# Questions for a nanobody on an iron-sulfur protein

What is the target? It is a 2Fe-2S iron-sulfur cluster-binding protein from Bacteria, and the sequence shown may be a single domain of it.

Target sequence: MAGDREFEVELARSGVTLRVPARTSILDVVESAGLADLGSCYQGTCGSCETKLLAGSPDHRDSVLSADERAAGASMMLCVSRCASPRLVLDL

What is the starting design? It is a nanobody of 124 residues, numbered sequentially along the chain shown rather than by an antibody scheme.

Starting sequence: QVQLVESGGGLVQAGGSLRLSCAASRRGFIIVAMAWFRQAPGKEREFVAKILWHNGRTTYGDSVKGRFTISRDKGKNTVYLQMDSLKPEDTAVYYCAAEALSGYYGYYDYYEYWGQGTQVTVSS

The two are predicted to dock like this:
Amino acid sequence: MAGDREFEVELARSGVTLRVPARTSILDVVESAGLADLGSCYQGTCGSCETKLLAGSPDHRDSVLSADERAAGASMMLCVSRCASPRLVLDL
Amino acid sequence: QVQLVESGGGLVQAGGSLRLSCAASRRGFIIVAMAWFRQAPGKEREFVAKILWHNGRTTYGDSVKGRFTISRDKGKNTVYLQMDSLKPEDTAVYYCAAEALSGYYGYYDYYEYWGQGTQVTVSS
Repeated sequence: MAGDREFEVELARSGVTLRVPARTSILDVVESAGLADLGSCYQGTCGSCETKLLAGSPDHRDSVLSADERAAGASMMLCVSRCASPRLVLDL
Repeated sequence: QVQLVESGGGLVQAGGSLRLSCAASRRGFIIVAMAWFRQAPGKEREFVAKILWHNGRTTYGDSVKGRFTISRDKGKNTVYLQMDSLKPEDTAVYYCAAEALSGYYGYYDYYEYWGQGTQVTVSS
């Protein structure tokens, strides 16, 4: 994760905003806070952590979405993918 | 505020083993991860191992894979580093670190906390 940066994630249904550190995945932060329980593989290969993206630009790092799906930006894999904007808004 | 207290460092012969402990006190904080780092004289601080607190998932630095094992005891708020097959190049000050969340009014920021370090010396 060299060069990764922290960013903010808003969980729209929960009404909570979390800062995600450079060294920790969105999924691990959200699950540590008790706001989701989506993990299975934690490696971006099984699709269980796919989450609807309401706003922001994802940095896709998964092996699940097609190129068209990544370009559409409608969802992302929280276990491996990060943020290319300062902030994401997730349907959580 | 999270306070971290390391123990278990010392002098050991090459090929030997040592177990480090780090106890955390956390009032009003959610521990996300605990980790071990090390720093030898004249070198940059090096990542050793990390454990996610909620699910126990671990990550290791390349130089210690297969020799070191990180574990945790959630009931004691303690992380451990079991160091086996020690080599002289493992000589360093070992630091316990924690990533913790604390929140106000629906906004959670993270904080990094560091222990004072414990010396590990591996003699040939």

How far can these answers be trusted? All of the structures and all of the outcomes below come from model predictions; none has been measured in an experiment.

How does the starting design sit? In the modelled complex, CDR3 does most of the work. Its Y108 lies against the target's V16 and L18, and its backbone hydrogen-bonds with the backbones of the target's T17 and R19. The backbone of G106 also pairs with that of T17. Nearby, Y107 reaches E8, T17 and R19, D109 forms a salt bridge with R19, and Y110 touches E6, R19 and P21. E99 and E112 both form salt bridges with the target's R23, E99 also hydrogen-bonds to T24, and L101 rests on V29.

CDR2 covers the target's helix and its surroundings. R57 forms a salt bridge with D28 and lies against Y42, L52 touches D28, H54 meets D28, E31 and S32, N55 hydrogen-bonds to Y42, and K50 hydrogen-bonds to T24 and to the backbone of R23. From CDR1, V32 touches the target's S32.

In each trial, a few swaps are made on the best design so far, called the reference, and the variant is compared with it.

## Trial 1: L52->Y + W53->I + G106->T

What happens when two neighbors in CDR2 change, L52->Y and W53->I, along with G106->T in CDR3?

Result: The variant is about as likely to bind as the reference, by the model, so the starting design stays the reference. Y52 still rests on the target's D28, as L52 does. Position 53 has no lasting contact before or after. T106 keeps the backbone hydrogen bond with T17, which plausibly survives because the binder's side chain takes no part in it. I30 now touches S32 and H54 hydrogen-bonds to D28, but these additions bring no predicted gain.

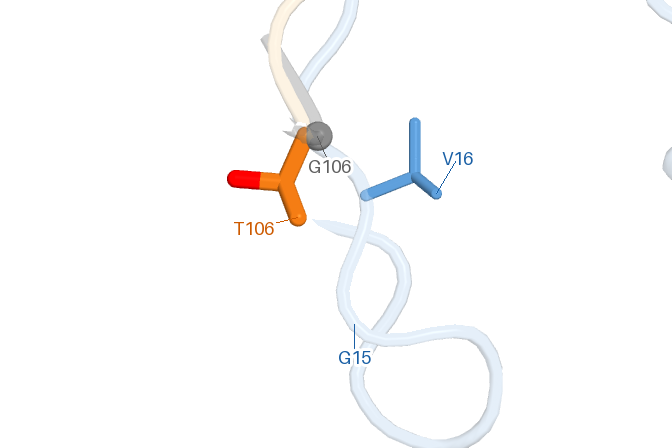
Close-up of G106->T, with the old side chain in gray, the new one in orange and the target's G15 and V16 in blue. Throughout, dashed lines are the polar contacts of just the one model drawn; the text goes by what most predictions agree on, which may be fewer bonds.

## Trial 2: G106->V + Y108->D

What if two CDR3 positions change together, G106->V and Y108->D?

Result: This variant is much less likely to bind, by the model, and the reference stands. In the reference, G106 pairs with T17 through its backbone, while Y108 covers V16 and L18 and makes backbone hydrogen bonds with T17 and R19. The model finds no reliable placement for the variant, so its new contacts can't be read. A likely factor is that aspartate brings a negative charge to a spot where tyrosine covers greasy side chains, though the trial doesn't separate the two swaps.

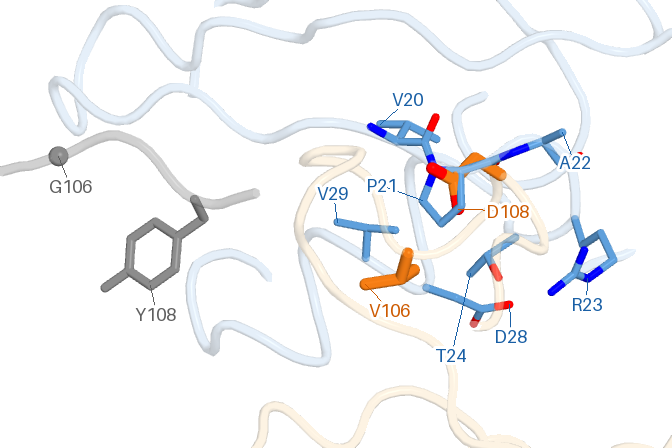
Y108->D and G106->V laid onto the earlier design's pose, with the target's V20, P21, A22, R23, T24, D28 and V29.

## Trial 3: L52->Y + S102->L + E112->W

What does L52->Y in CDR2 do in new company, joined by S102->L and E112->W in CDR3?

Result: The variant is more likely to bind, by the model, and becomes the new reference with all three swaps. Y52 keeps the contact with the target's D28. Position 102 has no lasting contact either way. E112 gives up its salt bridge with R23, and W112 gains no lasting contact in return. K50 also loses its hydrogen bond to the backbone of R23, while I30 comes to rest on S32. The listed contacts don't explain the gain, and it can't be assigned to any one swap.

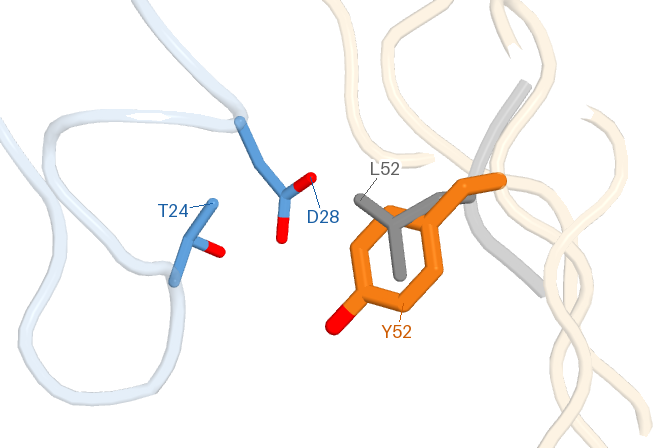
Close-up of L52->Y, with the target's T24 and D28.

## Trial 4: G103->E + G106->T

Can two CDR3 glycines be filled in, with G103->E and G106->T?

Result: Yes: the model again rates the variant as more likely to bind, and both swaps pass into the reference. E103 has no lasting contact with the target, and neither did G103. T106 keeps the backbone hydrogen bond with T17. The visible change is at Y108, which now also touches the target's A33 and L35. Giving up two flexible glycines may steady the loop, but that is an inference, and the trial doesn't show which swap matters more.

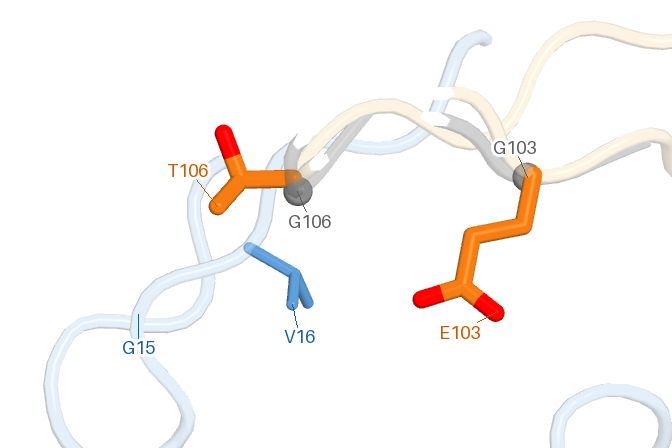
Close-up of G106->T and G103->E, with the target's G15 and V16.

## Trial 5: H54->P + Y108->R + Y110->T

How does the design respond to H54->P in CDR2 with Y108->R and Y110->T in CDR3?

Result: It becomes much less likely to bind, by the model, and the reference is unchanged. There, H54 rests on E31 and S32, Y108 covers V16, L18, A33 and L35, and Y110 hydrogen-bonds to E6 while lying against R19 and P21. None of this can be traced in the variant, whose position on the target is left unsettled. Arginine at 108 probably suits the spot poorly, since it puts a positive charge among mostly greasy neighbors. The other two swaps may contribute as well.

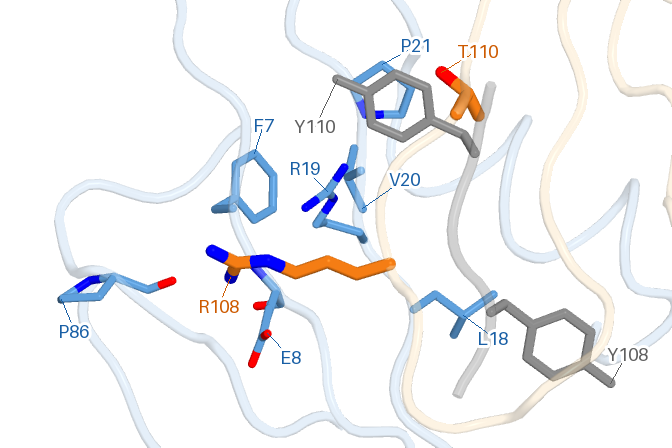
Y108->R and Y110->T laid onto the earlier design's pose, with the target's F7, E8, L18, R19, V20, P21 and P86.

## Trial 6: V32->N + K50->R

What follows from V32->N in CDR1 and K50->R in CDR2?

Result: The predicted chance of binding falls sharply, and the swaps are dropped. V32 touches the target's S32 in the reference, and K50 has only a loose hold near R23 and T24. The model can't place the variant with any confidence. K50->R keeps the positive charge, so lost charge is no explanation, and the contacts don't otherwise account for so large a drop.

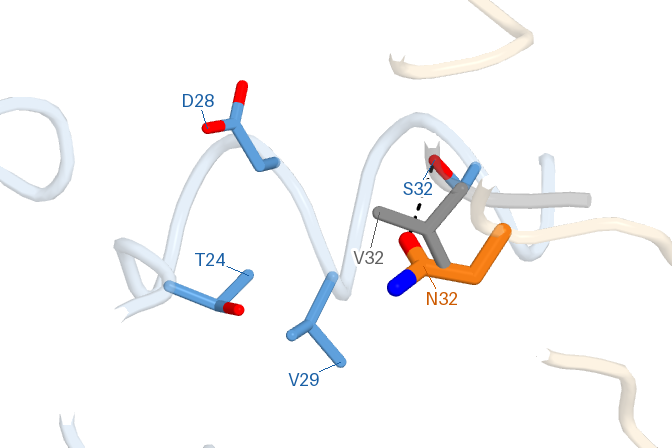
Close-up of V32->N, with the target's T24, D28, V29 and S32.

## Trial 7: V32->L + Y52->F + R57->Q

What if V32->L in CDR1 is combined with Y52->F and R57->Q in CDR2?

Result: The model considers this variant much less likely to bind, and the reference holds. V32 meets the target's S32, Y52 meets D28, and R57 both forms a salt bridge with D28 and lies against Y42. With no dependable pose for the variant, the fate of each contact is unknown. The clearest chemical loss is probably at 57, where glutamine has no charge to offer D28. The swaps at 32 and 52 remain possible causes too.

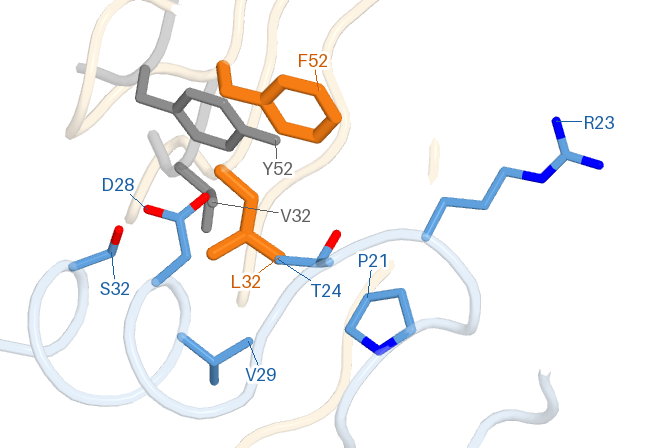
Close-up of V32->L and Y52->F, with the target's P21, R23, T24, D28, V29 and S32.

## Trial 8: E99->N + Y108->D + Y110->I

Do three CDR3 swaps, E99->N, Y108->D and Y110->I, work together?

Result: No; by the model, binding is far less likely, and the reference stays. E99 hydrogen-bonds to the target's T24 and rests on it, Y108 covers V16, L18, A33 and L35, and Y110 holds E6, R19 and P21. The prediction gives no trustworthy docking for the variant. As one plausible reason, aspartate at 108 is charged and smaller than tyrosine, so it should cover the greasy patch poorly. The trial can't say how much each swap costs.

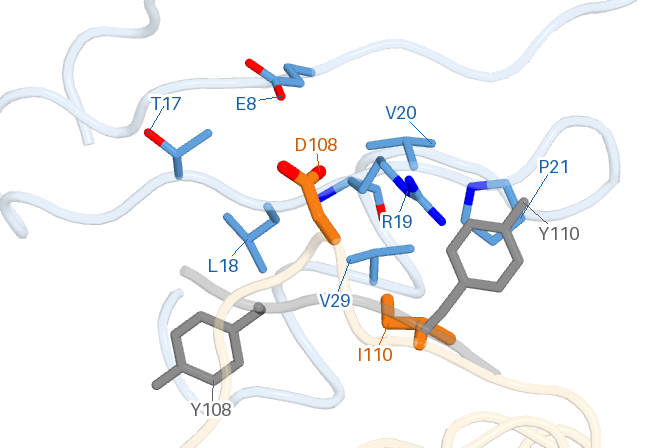
Y108->D and Y110->I laid onto the earlier design's pose, with the target's E8, T17, L18, R19, V20, P21 and V29.

## Trial 9: Y52->H + L101->V + Y107->M

What do Y52->H in CDR2 and the CDR3 pair L101->V and Y107->M bring?

Result: They bring a large drop in the predicted likelihood of binding, and none is kept. In the reference, Y52 touches the target's D28, L101 rests on V29 and A33, and Y107 lies against T17. The variant's own arrangement is too uncertain to read. These contacts don't show which swap does the damage, or whether it takes all three.

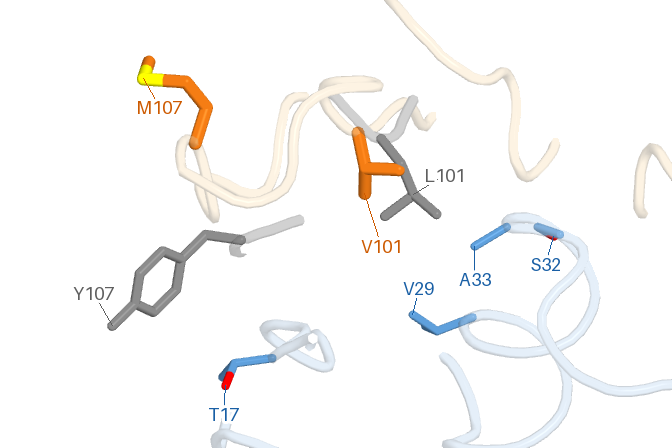
Y107->M and L101->V laid onto the earlier design's pose, with the target's T17, V29, S32 and A33.

## Trial 10: I30->L + D109->H

How do I30->L in CDR1 and D109->H in CDR3 fare as a pair?

Result: Poorly: the variant is much less likely to bind, by the model, and the reference remains. I30 touches the target's S32, while D109 forms a salt bridge with R19 and lies against it. The model doesn't commit to a pose once both are changed. I30->L is a mild swap, whereas D109->H removes a negative charge facing a positive one, so the second looks the likelier cause. That remains an inference.

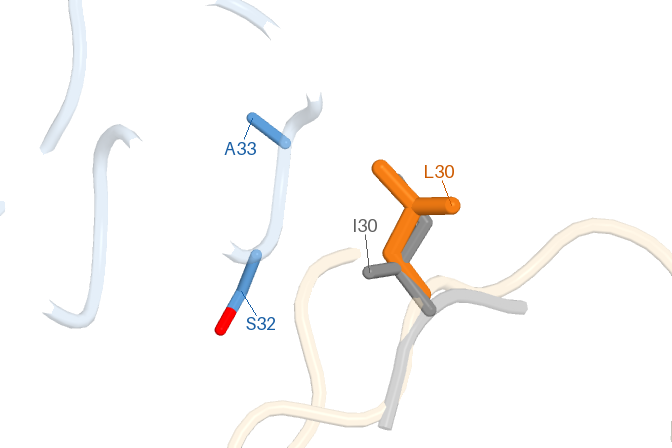
Close-up of I30->L, with the target's S32 and A33.

## Trial 11: L101->E + Y110->R

Can CDR3 take two charged residues, L101->E and Y110->R?

Result: Not according to the model, which makes this variant far less likely to bind; the reference is kept. L101 rests on the target's V29 and A33, and Y110 hydrogen-bonds to E6 and lies against R19 and P21. The variant has no pose firm enough to show what replaces them. Glutamate is probably a poor match for V29 and A33, which offer its charge nothing to pair with. Y110->R may also share the blame.

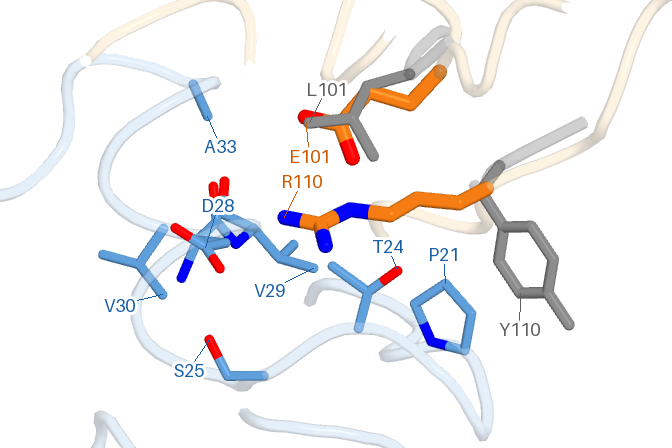
Y110->R and L101->E laid onto the earlier design's pose, with the target's P21, T24, S25, D28, V29, V30 and A33.

## Trial 12: V32->L + R57->Y + D109->H

What if one swap is made in each loop: V32->L in CDR1, R57->Y in CDR2 and D109->H in CDR3?

Result: Predicted binding becomes much less likely, and the reference doesn't move. V32 touches the target's S32, R57 forms a salt bridge with D28 and lies against Y42, and D109 forms a salt bridge with R19. How the variant would sit is left open by the prediction. A likely reason is that R57->Y and D109->H remove the charges behind two salt bridges at once, though V32->L isn't cleared.

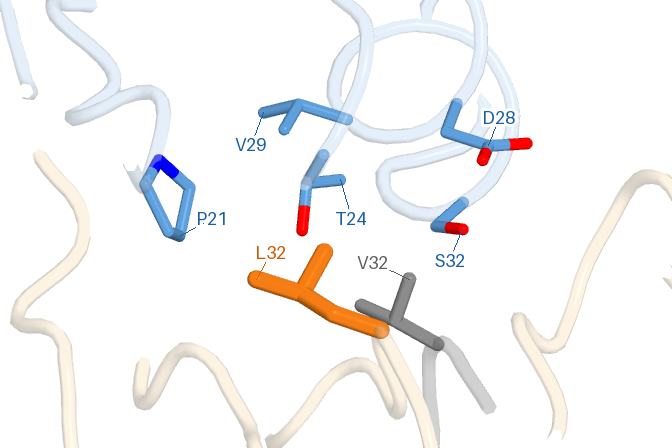
Close-up of V32->L, with the target's P21, T24, D28, V29 and S32.

## Trial 13: I30->V + Y110->L

How does the model judge I30->V in CDR1 with Y110->L in CDR3?

Result: It judges the variant much less likely to bind, so the reference is retained. I30 rests on the target's S32; Y110 hydrogen-bonds to E6 and covers parts of R19 and P21. No firm contacts can be read for the new pair. Leucine is greasy but has no hydroxyl to hydrogen-bond with E6, which may be part of the cost. I30->V is a smaller change, yet it isn't tested separately.

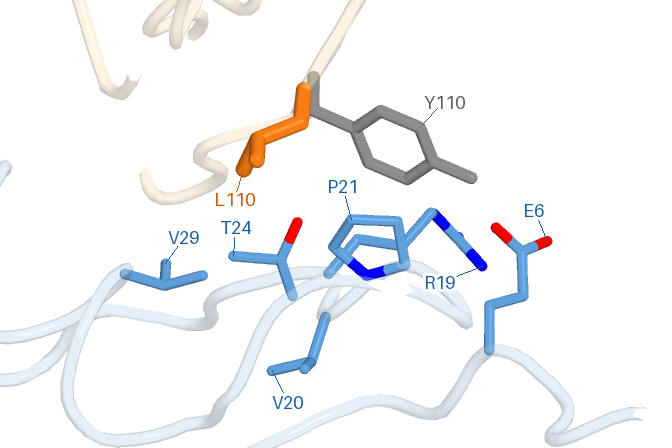
Close-up of Y110->L, with the target's E6, R19, V20, P21, T24 and V29.

## Trial 14: Y52->V + E99->F + Y108->G

What happens when Y52->V in CDR2 joins E99->F and Y108->G in CDR3?

Result: The variant is far less likely to bind, by the model, and is set aside. Y52 touches the target's D28, E99 hydrogen-bonds to T24, and Y108 spreads over V16, L18, A33 and L35. The modelled complex is too unsure to show any successor contacts. Glycine has no side chain to cover that greasy patch, a probable weakness, but all three swaps remove something the reference uses.

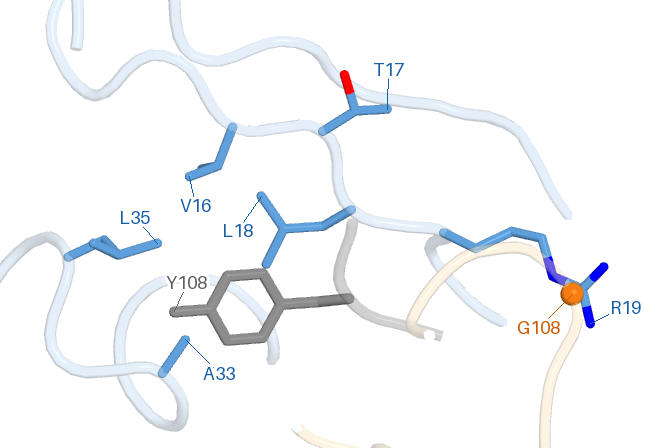
Y108->G laid onto the earlier design's pose, with the target's V16, T17, L18, R19, A33 and L35.

## Trial 15: Y107->F + Y110->P

Can two CDR3 tyrosines be replaced, with Y107->F and Y110->P?

Result: By the model, this leaves the design much less likely to bind, and the reference stays. Here the new contacts can be read. F107 still rests on the target's T17, as Y107 does. P110 still touches R19 and P21, but the hydrogen bond to E6 is gone. Proline has no side-chain group to make that bond, so its loss probably matters, although it may not account for the whole drop.

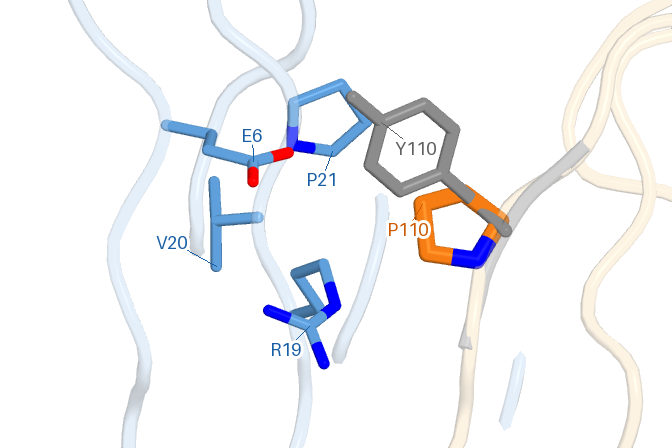
Close-up of Y110->P, with the target's E6, R19, V20 and P21.

## Trial 16: L101->G + T106->I + D109->T

What do L101->G, T106->I and D109->T do to CDR3?

Result: They make predicted binding much less likely, and the reference is unchanged. L101 touches the target's V29 and A33, T106 pairs with T17 through its backbone, and D109 forms a salt bridge with R19. The variant's placement can't be relied on. Threonine at 109 carries no charge for R19, a likely loss, while L101->G also removes a whole side chain. The trial leaves their shares unknown.

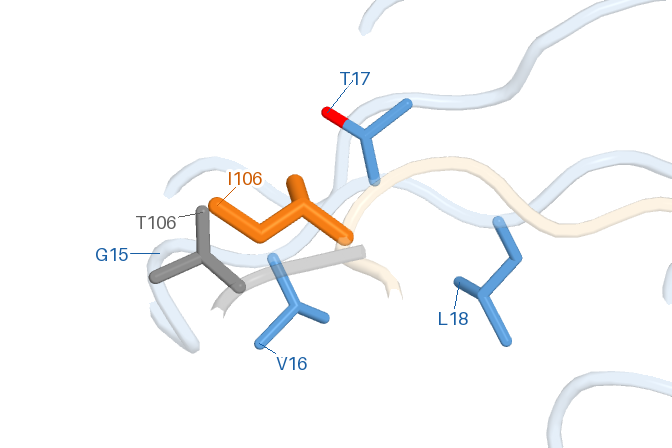
T106->I laid onto the earlier design's pose, with the target's G15, V16, T17 and L18.

## Trial 17: H54->K + R57->F + L101->W

Do H54->K and R57->F in CDR2 combine well with L101->W in CDR3?

Result: The model says they don't: binding is far less likely, and the reference stands. H54 rests on the target's E31 and S32, R57 forms a salt bridge with D28 and lies against Y42, and L101 touches V29 and A33. What the new side chains would meet stays unclear. Phenylalanine can't replace the positive charge that R57 offers D28, which is a plausible reason, but the other two swaps could also hurt.

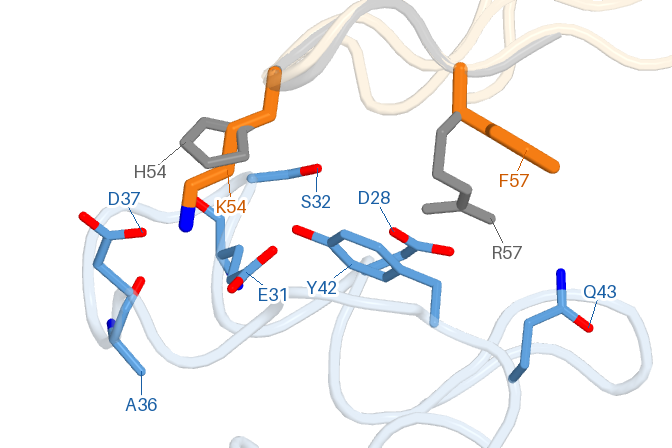
H54->K and R57->F laid onto the earlier design's pose, with the target's D28, E31, S32, A36, D37, Y42 and Q43.

## Trial 18: T106->M + Y110->I

What if T106->M and Y110->I are made together in CDR3?

Result: The variant is much less likely to bind, by the model, and the reference keeps its place. M106 retains the backbone hydrogen bond with the target's T17 and adds contacts with G15 and V16. I110 still touches P21 but loses R19 and the hydrogen bond to E6, which isoleucine has no polar group to make. Elsewhere, I30 leaves S32, L101 moves from V29 to S32, and D109 no longer lies against R19. The loss at 110 probably outweighs the gain at 106.

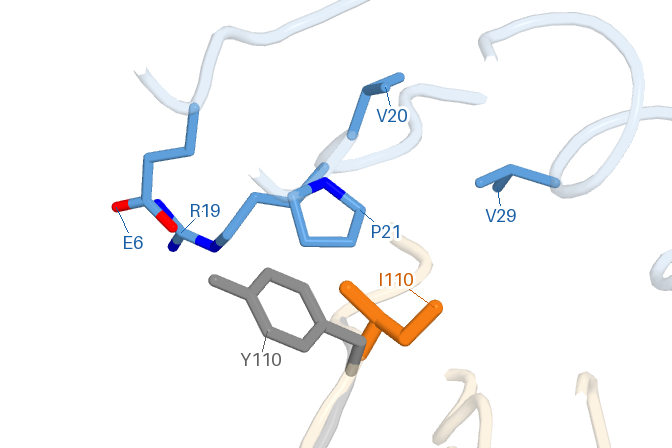
Close-up of Y110->I, with the target's E6, R19, V20, P21 and V29.

## Which design comes out best?

The best design is the one formed in trial 4. It carries L52->Y, S102->L, G103->E, G106->T and E112->W, and is much more likely to bind than the starting design, by the model. Its predicted interface is held with moderate confidence.

Final sequence: QVQLVESGGGLVQAGGSLRLSCAASRRGFIIVAMAWFRQAPGKEREFVAKIYWHNGRTTYGDSVKGRFTISRDKGKNTVYLQMDSLKPEDTAVYYCAAEALLEYYTYYDYYWYWGQGTQVTVSS

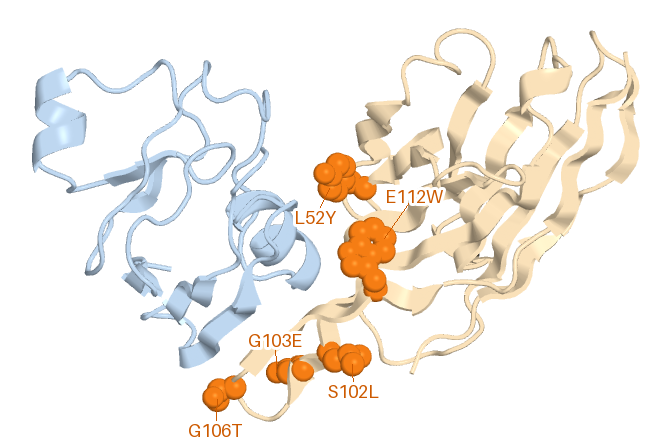
The whole final complex, with the target in pale blue, the binder in pale orange and the side chains that differ from the start as orange spheres.

## What does this target want from a binder?

The predictions favor a CDR3 that runs along the target's strand from V16 to R19, with tyrosines at its center. Y108 covers V16, L18, A33 and L35; aspartate, arginine and glycine there all appear in variants that fall sharply. Y110 combines an aromatic ring with a hydrogen bond to E6. Threonine, isoleucine, arginine, leucine and proline all fail in its place, always beside another swap.

They also favor matched charges: a positive R57 facing D28 and a negative D109 facing R19. Every variant that removes either charge does far worse, though never through that swap alone. L101 seems best left as a mid-sized greasy residue against V29 and A33, since valine, glycine, tryptophan and glutamate all appear in failed combinations.

The evidence is thinner at I30, V32, K50, H54 and E99, where every tested swap sits in a losing combination. Keeping the existing residues is the cautious choice. Tyrosine suits position 52 and threonine suits 106, each within an improved combination, while other replacements at those positions appear only in losing ones.

What should be avoided? Above all, charge in the greasy patch under Y108, loss of the tyrosine at 110, and several changes at contact positions at once. The predicted gains come from swaps that mostly leave the main contacts in place, including some at positions that don't touch the target. E112->W is a reminder of the limits: it gives up a salt bridge within an improved variant, and the contacts don't say why.